# Interface substitutions in an antibody Fv against a DUF4248 protein

The target was a bacterial DUF4248 domain-containing protein, possibly represented here by a single domain. The site comprised helical surfaces and their adjoining loops.

Target sequence: MKDEDKLKIEKKHAGGIYLSDLAQQYFPNSTSRSAVNQLHRWFLLNPQLTRRLQELYYRPRQRALTPLQYEAVIEFLGEPGC

Starting Fv: VH: QVQLQESGPGLVKPSETLSLTCTVSGFTDTDYADHWVRQAPGKGLEWLGVIIAEVIAEYNTPFTSRLTISVDTSKNQFSLKLSSVTAADTAVYYCARQHSMALLHWGQGTLVTVSS VL: EIVLTQSPDFQSVTPKEKVTITCRASQSVSHQLHWYQQKPDQSPKLLIKHISKLESGIPSRFSGSGSGTDFTLTINSLEAEDAATYYCQQTYDMPFTFGQGTKLEIK

In silico complex, binder last:
């Protein structure tokens, strides 16, 4: 990963990330809505992640993830795209 | 830590129902995704299905009409029932517990032979 | 259904050699690609999750890499105990699927 790409990832992480943007990183060939729906299915498949997000005050209609919520998603689903 | 153990009959007659139970011990938190995987003798691994948070079951396509995965939370057990078995269902059956999308904890496996 | 094709099916290898096993997916599986080791008469054992994350207790001679559709498991300096069958698995979309397996034997 180039330094510029790493800096963009770190800045985006520190300021939060829109859920639709993260979802499209996992599902790049999907519409924004379809990608978010697929990402929510992955949350459902991972009850431990679902519980962790609830503990971090995640709400299903939330448009952006906090840095801690983002870290939890990455921990359970791996980093999107390479 | 977390341990899984398959149990059930090793021999099942054709057309009958194969029934297995997986007992989970060690760590028993209630919200997990638990899987069944089988392996025919000399063959590769075949994913059968999953039960998620003790409520939602999803099955591999060829098995949707014959396979049921269920949970008994009072006994820390989940079970597999496969109806109308044939010799093609002869395999070692594994139960496994998911973590982070991957199958982290596996039972030892139990051979089930379908024969007259 | 996502098909995972491993290569080679079988490899006879010398101790201390570097071994590379590939897994190719019929479509992108993002980071939902995992590797398992199965020794004779044993249950599968998780080695690597999400392409490259080494599971706790797995020797550092095992590593994983790749992206999209092409993935590699590498054993750097093979040990005799690594004689086993190796499987990749995708969990990107149901039904979850495994590769056909790669059997490693010691020469």
């Amino acid at each position: 990963m180039k330094d510029e790409d790493k800096l963009k990832i770190e800045k985006k992480h520190a300021g939060g990330i829109y859920l639709s943007d993260l979802a499209q990183q996992y599902f790049p060939n999907s519409t924004s809505r379809s990608a978010v729906n697929q990402l929510h299915r992955w949350f459902l498949l991972n009850p431990q992640l679902t519980r962790r997000l609830q503990e971090l005050y995640y709400r299903p209609r939330q448009r952006a993830l906090t840095p801690l919520q983002y870290e939890a998603v990455i921990e359970f689903l791996g980093e999107p795209g390479c | 830590q977390v341990q899984l153990q398959e149990s059930g009959p090793g021999l099942v007659k054709p057309s009958e129902t194969l029934s297995l139970t997986c007992t989970v011990s060690g760590f028993t938190d209630t919200d997990y995704a638990d899987h069944w995987v089988r392996q025919a003798p000399g063959k590769g691994l075949e994913w059968l299905g999953v039960i998620i948070a003790e409520v939602i079951a999803e099955y591999n396509t060829p098995f949707t009409s014959r396979l049921t995965i269920s949970v008994d939370t009072s006994k820390n057990q989940f079970s597999l029932k496969l109806s109308s078995v044939t010799a093609a269902d002869t395999a070692v059956y594994y139960c496994a517990r998911q973590h982070s999308m991957a199958l982290l904890h596996w039972g030892q496996g139990t051979l089930v032979t379908v024969s007259s | 259904e996502i098909v995972l094709t491993q290569s080679p099916d079988f490899q006879s290898v010398t101790p201390k050699e570097k071994v590379t096993i590939t897994c190719r997916a019929s479509q992108s599986v993002s980071h939902q690609l995992h590797w398992y080791q199965q020794k004779p008469d044993q249950s599968p054992k998780l080695l690597i999750k999400h392409i490259s994350k080494l599971e706790s207790g797995i020797p550092s001679r095992f590593s994983g890499s790749g992206s999209g559709t092409d993935f590699t498991l590498t054993i750097n300096s093979l040990e005799a105990e690594d004689a086993a069958t190796y499987y990749c698995q995708q969990t990107y979309d149901m039904p979850f699927t495994f590769g056909q397996g790669t059997k490693l034997e010691i020469k």

All structures and binding effects described here were computed, and none was measured. HC and LC mark the binder's heavy and light chain residues, numbered sequentially along each chain; residues without a prefix belong to the target. Each mutant was built on and compared with the running best, initially the starting Fv, and substitutions were carried forward only where stated.

## HC CDR1, HC CDR2 and the light chain edge

Predicted binding strength for HC Tyr32 to Asp was lower than for the running best. The tyrosine had only grazed Pro47 and Gln48. The mutant could not be placed reliably on the target, leaving the cause unclear.

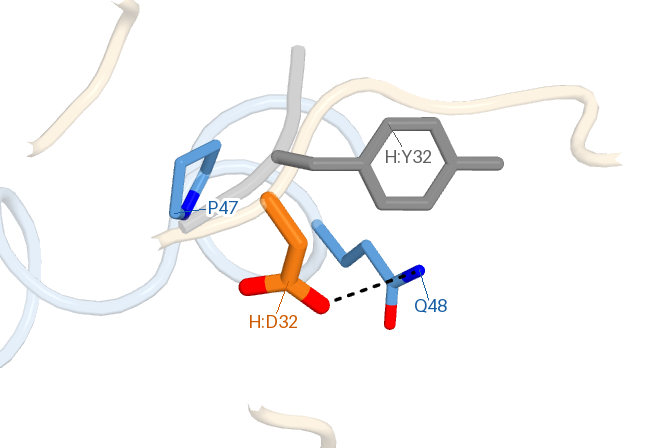
HC Tyr32 to Asp near Pro47 and Gln48, with the old side chain gray, the new one orange and target residues blue. These views use one predicted model apiece and draw its polar contacts as dashes; the description keeps to bonds found in a majority of the models.

With HC Ala53 to Asp, modelled binding stayed about level. Both side chains made marginal contact with Pro47, suggesting a tolerant edge position, although hydrogen bonds from HC CDR3 to Asn46 were lost.

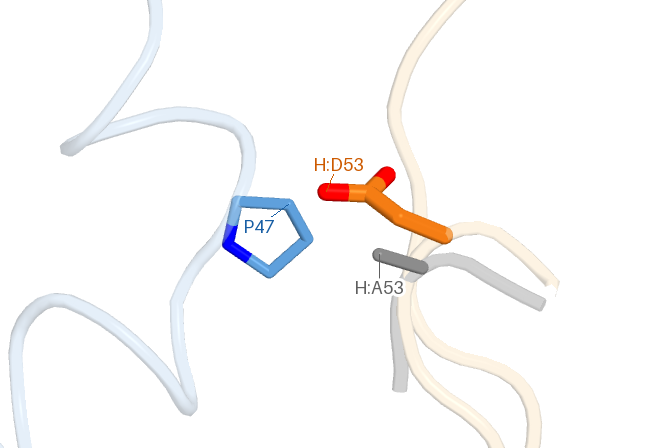
HC Ala53 to Asp beside Pro47.

Our calculations indicated that HC Ala33 to Glu strongly disfavored complex formation. The alanine had lain just within reach of Leu45 and Pro47, and the mutant gave no dependable complex. A long, charged side chain may have been hard to accommodate against these nonpolar residues.

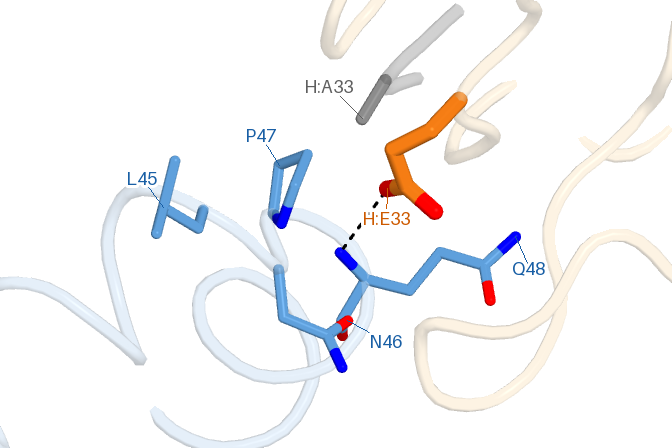
HC Ala33 to Glu with Leu45, Asn46, Pro47 and Gln48.

Against the running best, LC Ser30 to Asp was predicted to be worse. Either residue at this CDR1 position merely brushed Tyr26, so the contacts did not explain the decline.

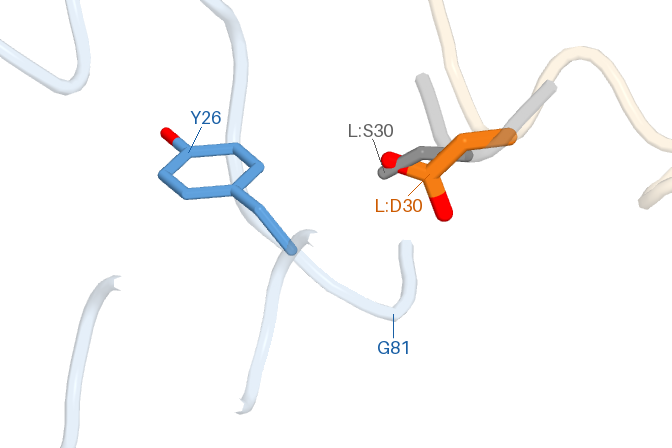
LC Ser30 to Asp with Tyr26 and Gly81.

## HC CDR3 and the surface around Trp42

Once HC Met101 was changed to Leu, the Fv was predicted to bind more loosely. The methionine had rested against Trp42, Leu45, Asn46 and Leu77, with its backbone hydrogen-bonded to Asn46. Leucine kept only the Leu45 contact, probably because its shorter, branched side chain could not span this largely hydrophobic patch.

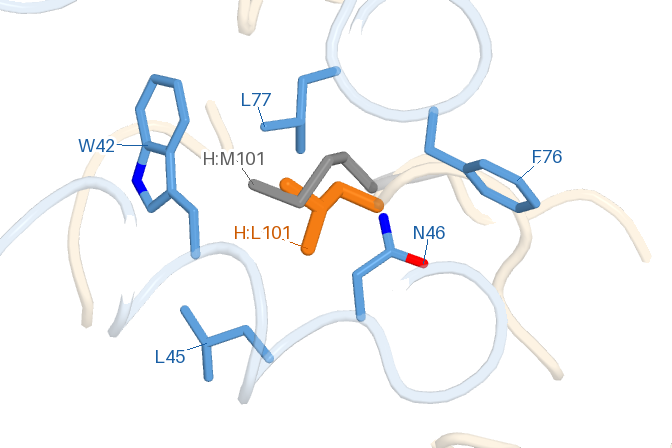
HC Met101 to Leu among Trp42, Leu45, Asn46, Phe76 and Leu77.

The sequence containing HC Asp31 to Trp, HC Ser100 to Ile, HC Met101 to Leu and LC Gln32 to Ile was computed to bind far more loosely. The original residues had bordered Pro47 and Gln48 and engaged a surface including Trp42, Asn46, Phe76 and Leu77. No reliable arrangement emerged for their hydrophobic replacements. HC Leu101 had been unfavorable alone, but the larger loss could not be assigned to any one substitution.

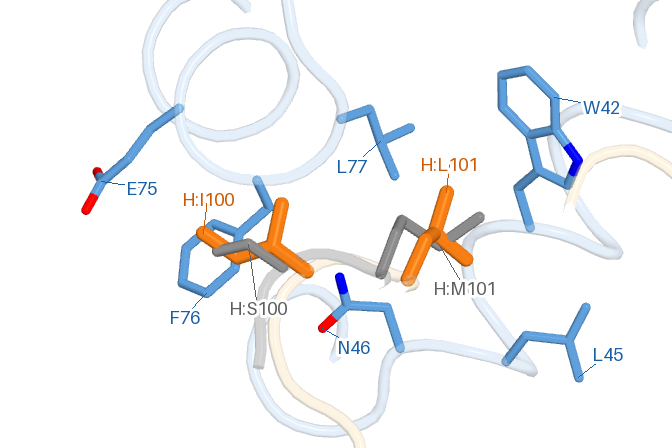
HC Met101 to Leu and HC Ser100 to Ile with Trp42, Leu45, Asn46 and Glu75 through Leu77.

Predicted affinity for HC Gln98 to Arg was far lower than for the running best. The glutamine had hydrogen-bonded to Asn46 and the Leu45 backbone, whereas the mutant's placement was uncertain. Arginine is longer, is charged and lacks the amide's acceptor oxygen, any of which could have disrupted this polar fit.

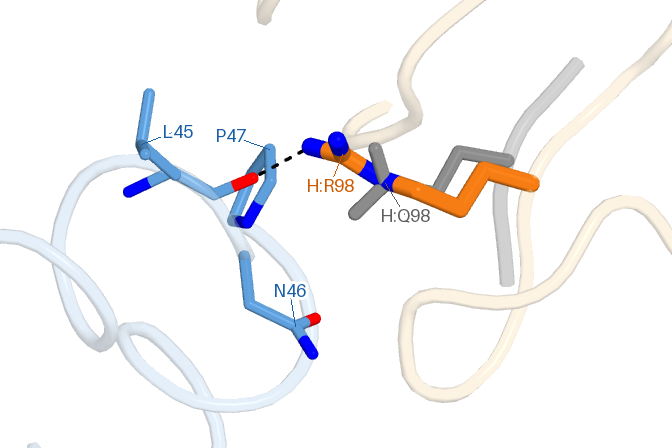
HC Gln98 to Arg near Leu45, Asn46 and Pro47.

For LC Gln32 to Met, in CDR1, computed binding changed little. Methionine preserved the contact with Trp42 and exchanged a hydrogen bond to the Leu77 backbone for packing against that residue, apparently an even trade.

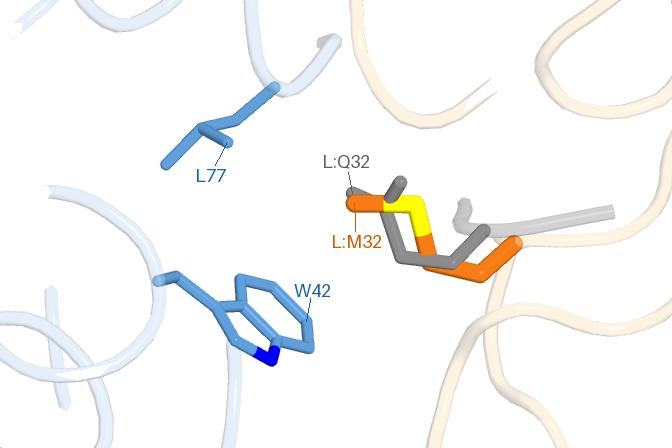
LC Gln32 to Met beside Trp42 and Leu77.

The calculations indicated that HC Met101 to Val disfavored complex formation. Valine lost Trp42 and Leu45 and scarcely reached Asn46, Phe76 and Leu77. New backbone hydrogen bonds from HC Ser100 to Asn46 and Gln48 seemingly did not compensate, again suggesting a need for side-chain reach.

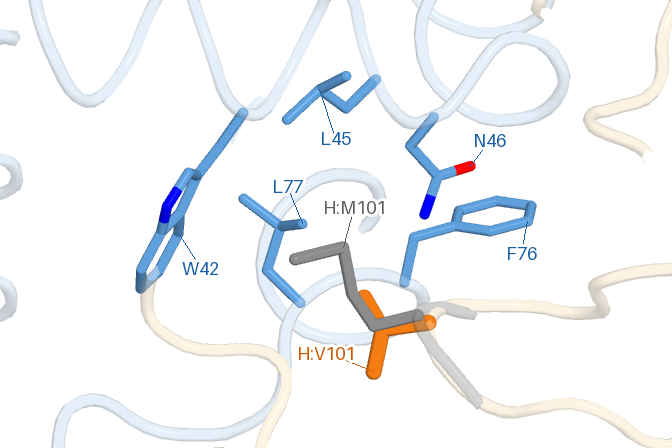
HC Met101 to Val among Trp42, Leu45, Asn46, Phe76 and Leu77.

## The light chain loops and their neighbors

Relative to the running best, LC His50 to Leu was predicted to be roughly equivalent. This CDR2 position kept its contact with Leu77 but lost Gly78 and a hydrogen bond to the Phe76 backbone, which therefore appeared dispensable.

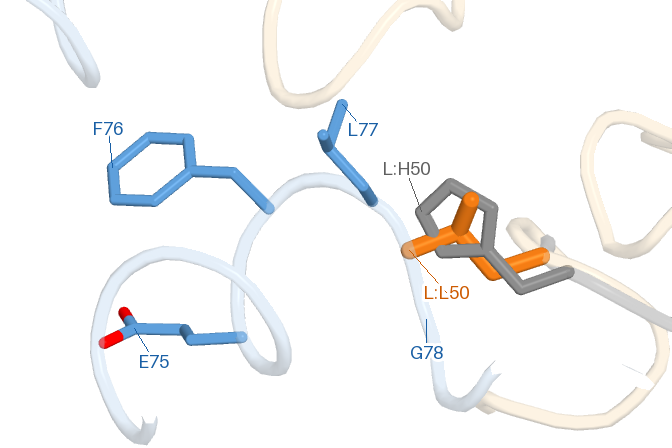
LC His50 to Leu with Glu75, Phe76, Leu77 and Gly78.

Once LC Gln32 was changed to Phe, the Fv was predicted to bind far more tightly. The hydrogen bond to the Leu77 backbone disappeared, but the ring lay against Tyr26 and Phe27 as well as Trp42. Joining this aromatic cluster plausibly drove the gain, while neighboring LC His31 took over the bond to Leu77. This mutant became the running best.

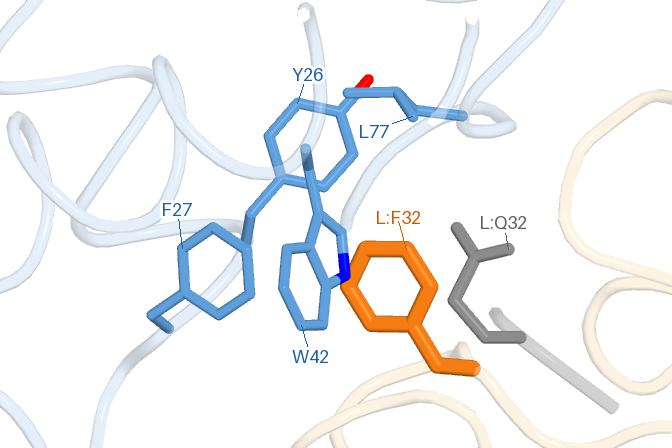
LC Gln32 to Phe with Tyr26, Phe27, Trp42 and Leu77.

The sequence containing HC Ala33 to Ser, HC Ser100 to Gln, LC Ser30 to Val and LC His31 to Asn bound more tightly in the calculations. HC Ser33, still small but now bearing a hydroxyl, hydrogen-bonded to the Leu45 backbone. HC Gln100 kept the contacts that serine had made in the running best, with Phe76 and the Glu75 backbone.

On the light chain, LC Val30 replaced a hydrogen bond to the Tyr26 backbone with nonpolar contacts to Tyr26, Pro28 and Pro80. LC Asn31 gave up the histidine's packing but extended its hydrogen bonding from the Leu77 backbone to those of Gly78 and Glu79, a role well suited to an amide. No substitution was tested alone, so none could be individually credited. All four were carried forward.

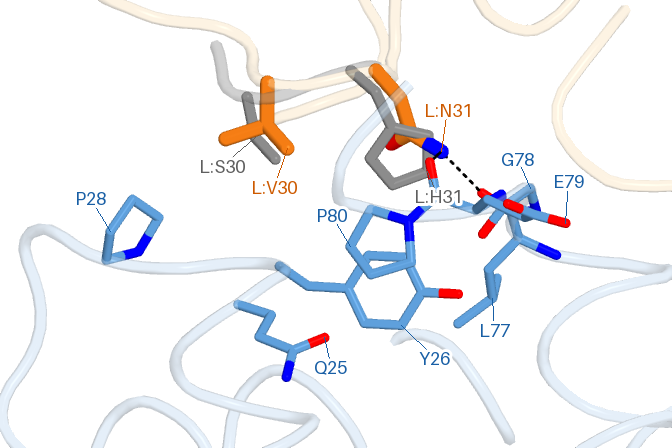
LC His31 to Asn and LC Ser30 to Val near Tyr26, Pro28 and Leu77 through Pro80.

## Heavy chain contacts from Leu45 to Gln48

Predicted binding strength for the mutant combining HC Thr28 to Ser, HC Ile52 to Pro, HC Ala53 to Thr and LC Ile51 to Val was lower than for the running best. In HC CDR2, the packing of HC Ile52 against Leu45 and HC Ala53 against Pro47 gave way to glancing contacts. The other two positions had no consistent target partner before or after. Looser packing was a likely cause, although the substitutions were not separated.

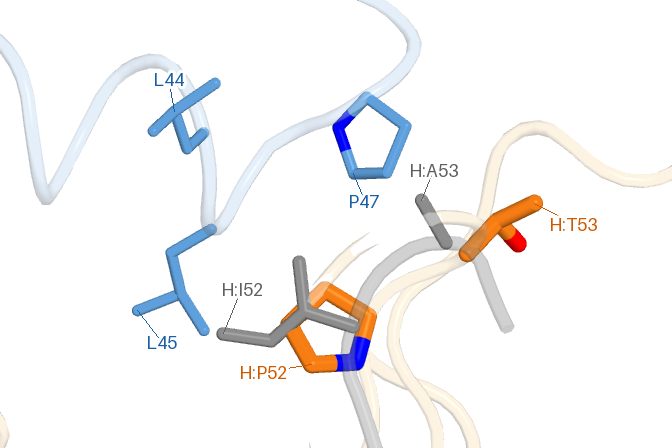
HC Ile52 to Pro and HC Ala53 to Thr near Leu44, Leu45 and Pro47.

With HC His99 to Tyr, modelled binding was essentially unchanged. In this background the CDR3 histidine only skirted Gln48, and the larger ring did the same.

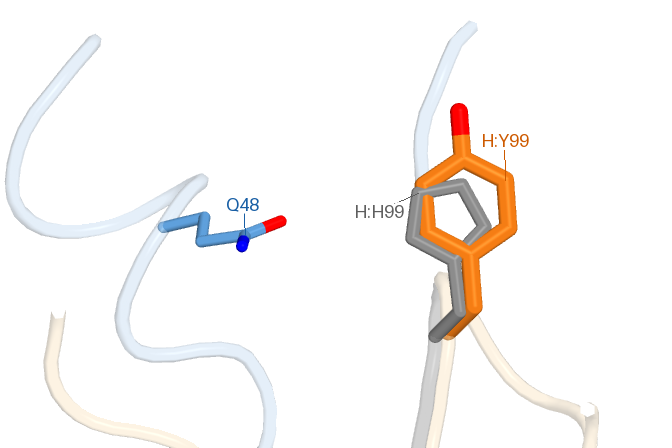
HC His99 to Tyr beside Gln48.

## The Trp42 patch and the Arg51 edge

Our calculations indicated that LC Phe32 to Gln, a return to the starting residue, favored complex formation. Glutamine relinquished Tyr26 and Phe27, kept Trp42 and restored its hydrogen bond to the Leu77 backbone. Elsewhere, HC Gln100 gained contacts with Glu75, and the HC Met101 backbone again bonded to Asn46. Since phenylalanine had been strongly preferred earlier, the preference presumably depended on the four intervening substitutions; LC Val30, for example, now covered Tyr26. This mutant became the running best.

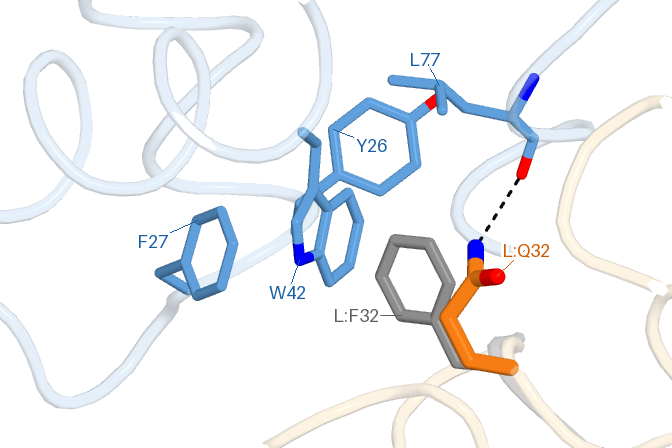
LC Phe32 to Gln with Tyr26, Phe27, Trp42 and Leu77.

Compared with the running best, HC Asp31 to Asn was predicted to be about equivalent. The aspartate had lain against Pro47 and formed a salt bridge with Arg51, whereas the neutral amide only grazed Pro47. The ion pair apparently contributed little, as is common where water competes for charges.

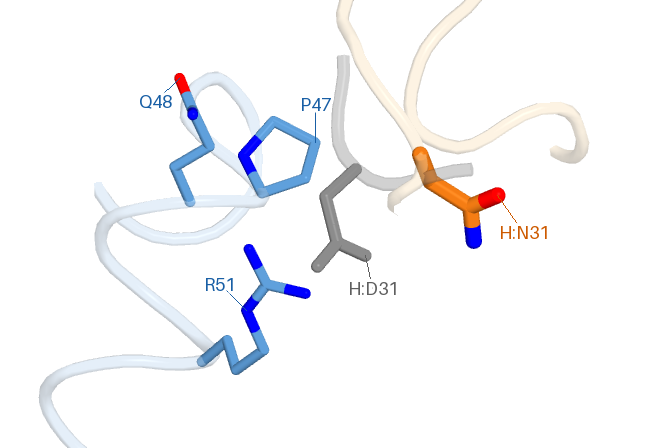
HC Asp31 to Asn with Pro47, Gln48 and Arg51.

When HC Met101 to Val was introduced into this background, the Fv was expected to bind far more loosely. Valine retained Leu77 but lost Trp42, Leu45 and the backbone hydrogen bond to Asn46. HC Gln98 and LC Phe96 also ceased packing against Leu45, suggesting that methionine supported the surrounding fit.

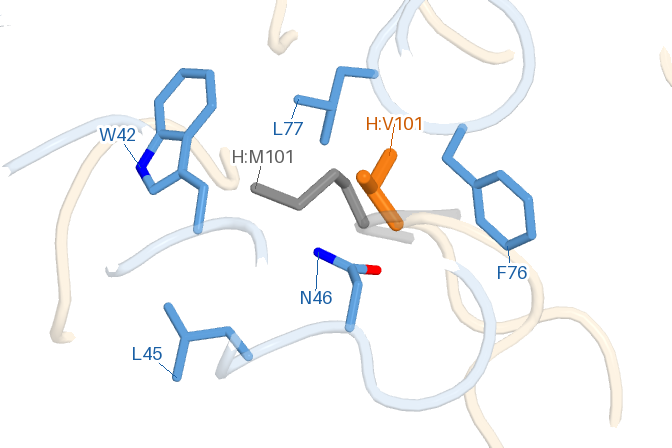
HC Met101 to Val with Trp42, Leu45, Asn46, Phe76 and Leu77.

## The interface as a whole

The best design overall carried HC Ser33, HC Gln100, LC Val30 and LC Asn31, with LC Gln32 as in the starting Fv. Its predicted binding was far better than at the start, and its interface was modelled with confidence.

Final Fv: VH: QVQLQESGPGLVKPSETLSLTCTVSGFTDTDYSDHWVRQAPGKGLEWLGVIIAEVIAEYNTPFTSRLTISVDTSKNQFSLKLSSVTAADTAVYYCARQHQMALLHWGQGTLVTVSS VL: EIVLTQSPDFQSVTPKEKVTITCRASQSVVNQLHWYQQKPDQSPKLLIKHISKLESGIPSRFSGSGSGTDFTLTINSLEAEDAATYYCQQTYDMPFTFGQGTKLEIK

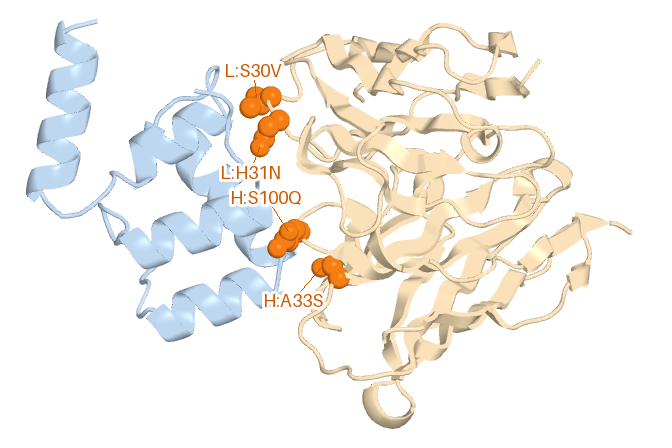
The final complex, with the target pale blue, the binder pale orange and side chains differing from the start as orange spheres.

The predictions favored a long, flexible, nonpolar side chain across Trp42, Leu45 and Leu77, supplied by HC Met101. Around it, the preferred design placed hydrophobic groups against Leu45 (HC Ile52, LC Phe96) and the target's aromatic cluster (LC Val30, LC Tyr92). Neutral polar side chains engaged the target backbone: HC Ser33 and HC Gln98 at Leu45, HC Gln100 at Glu75, and LC Asn31 from Leu77 to Glu79. LC position 32 favored phenylalanine or glutamine according to background, while HC positions 31, 53 and 99 and LC position 50 each tolerated a single substitution.

The calculations argued against shorter, branched residues at HC position 101, arginine at HC position 98, and acidic residues at HC positions 32 and 33 or LC position 30.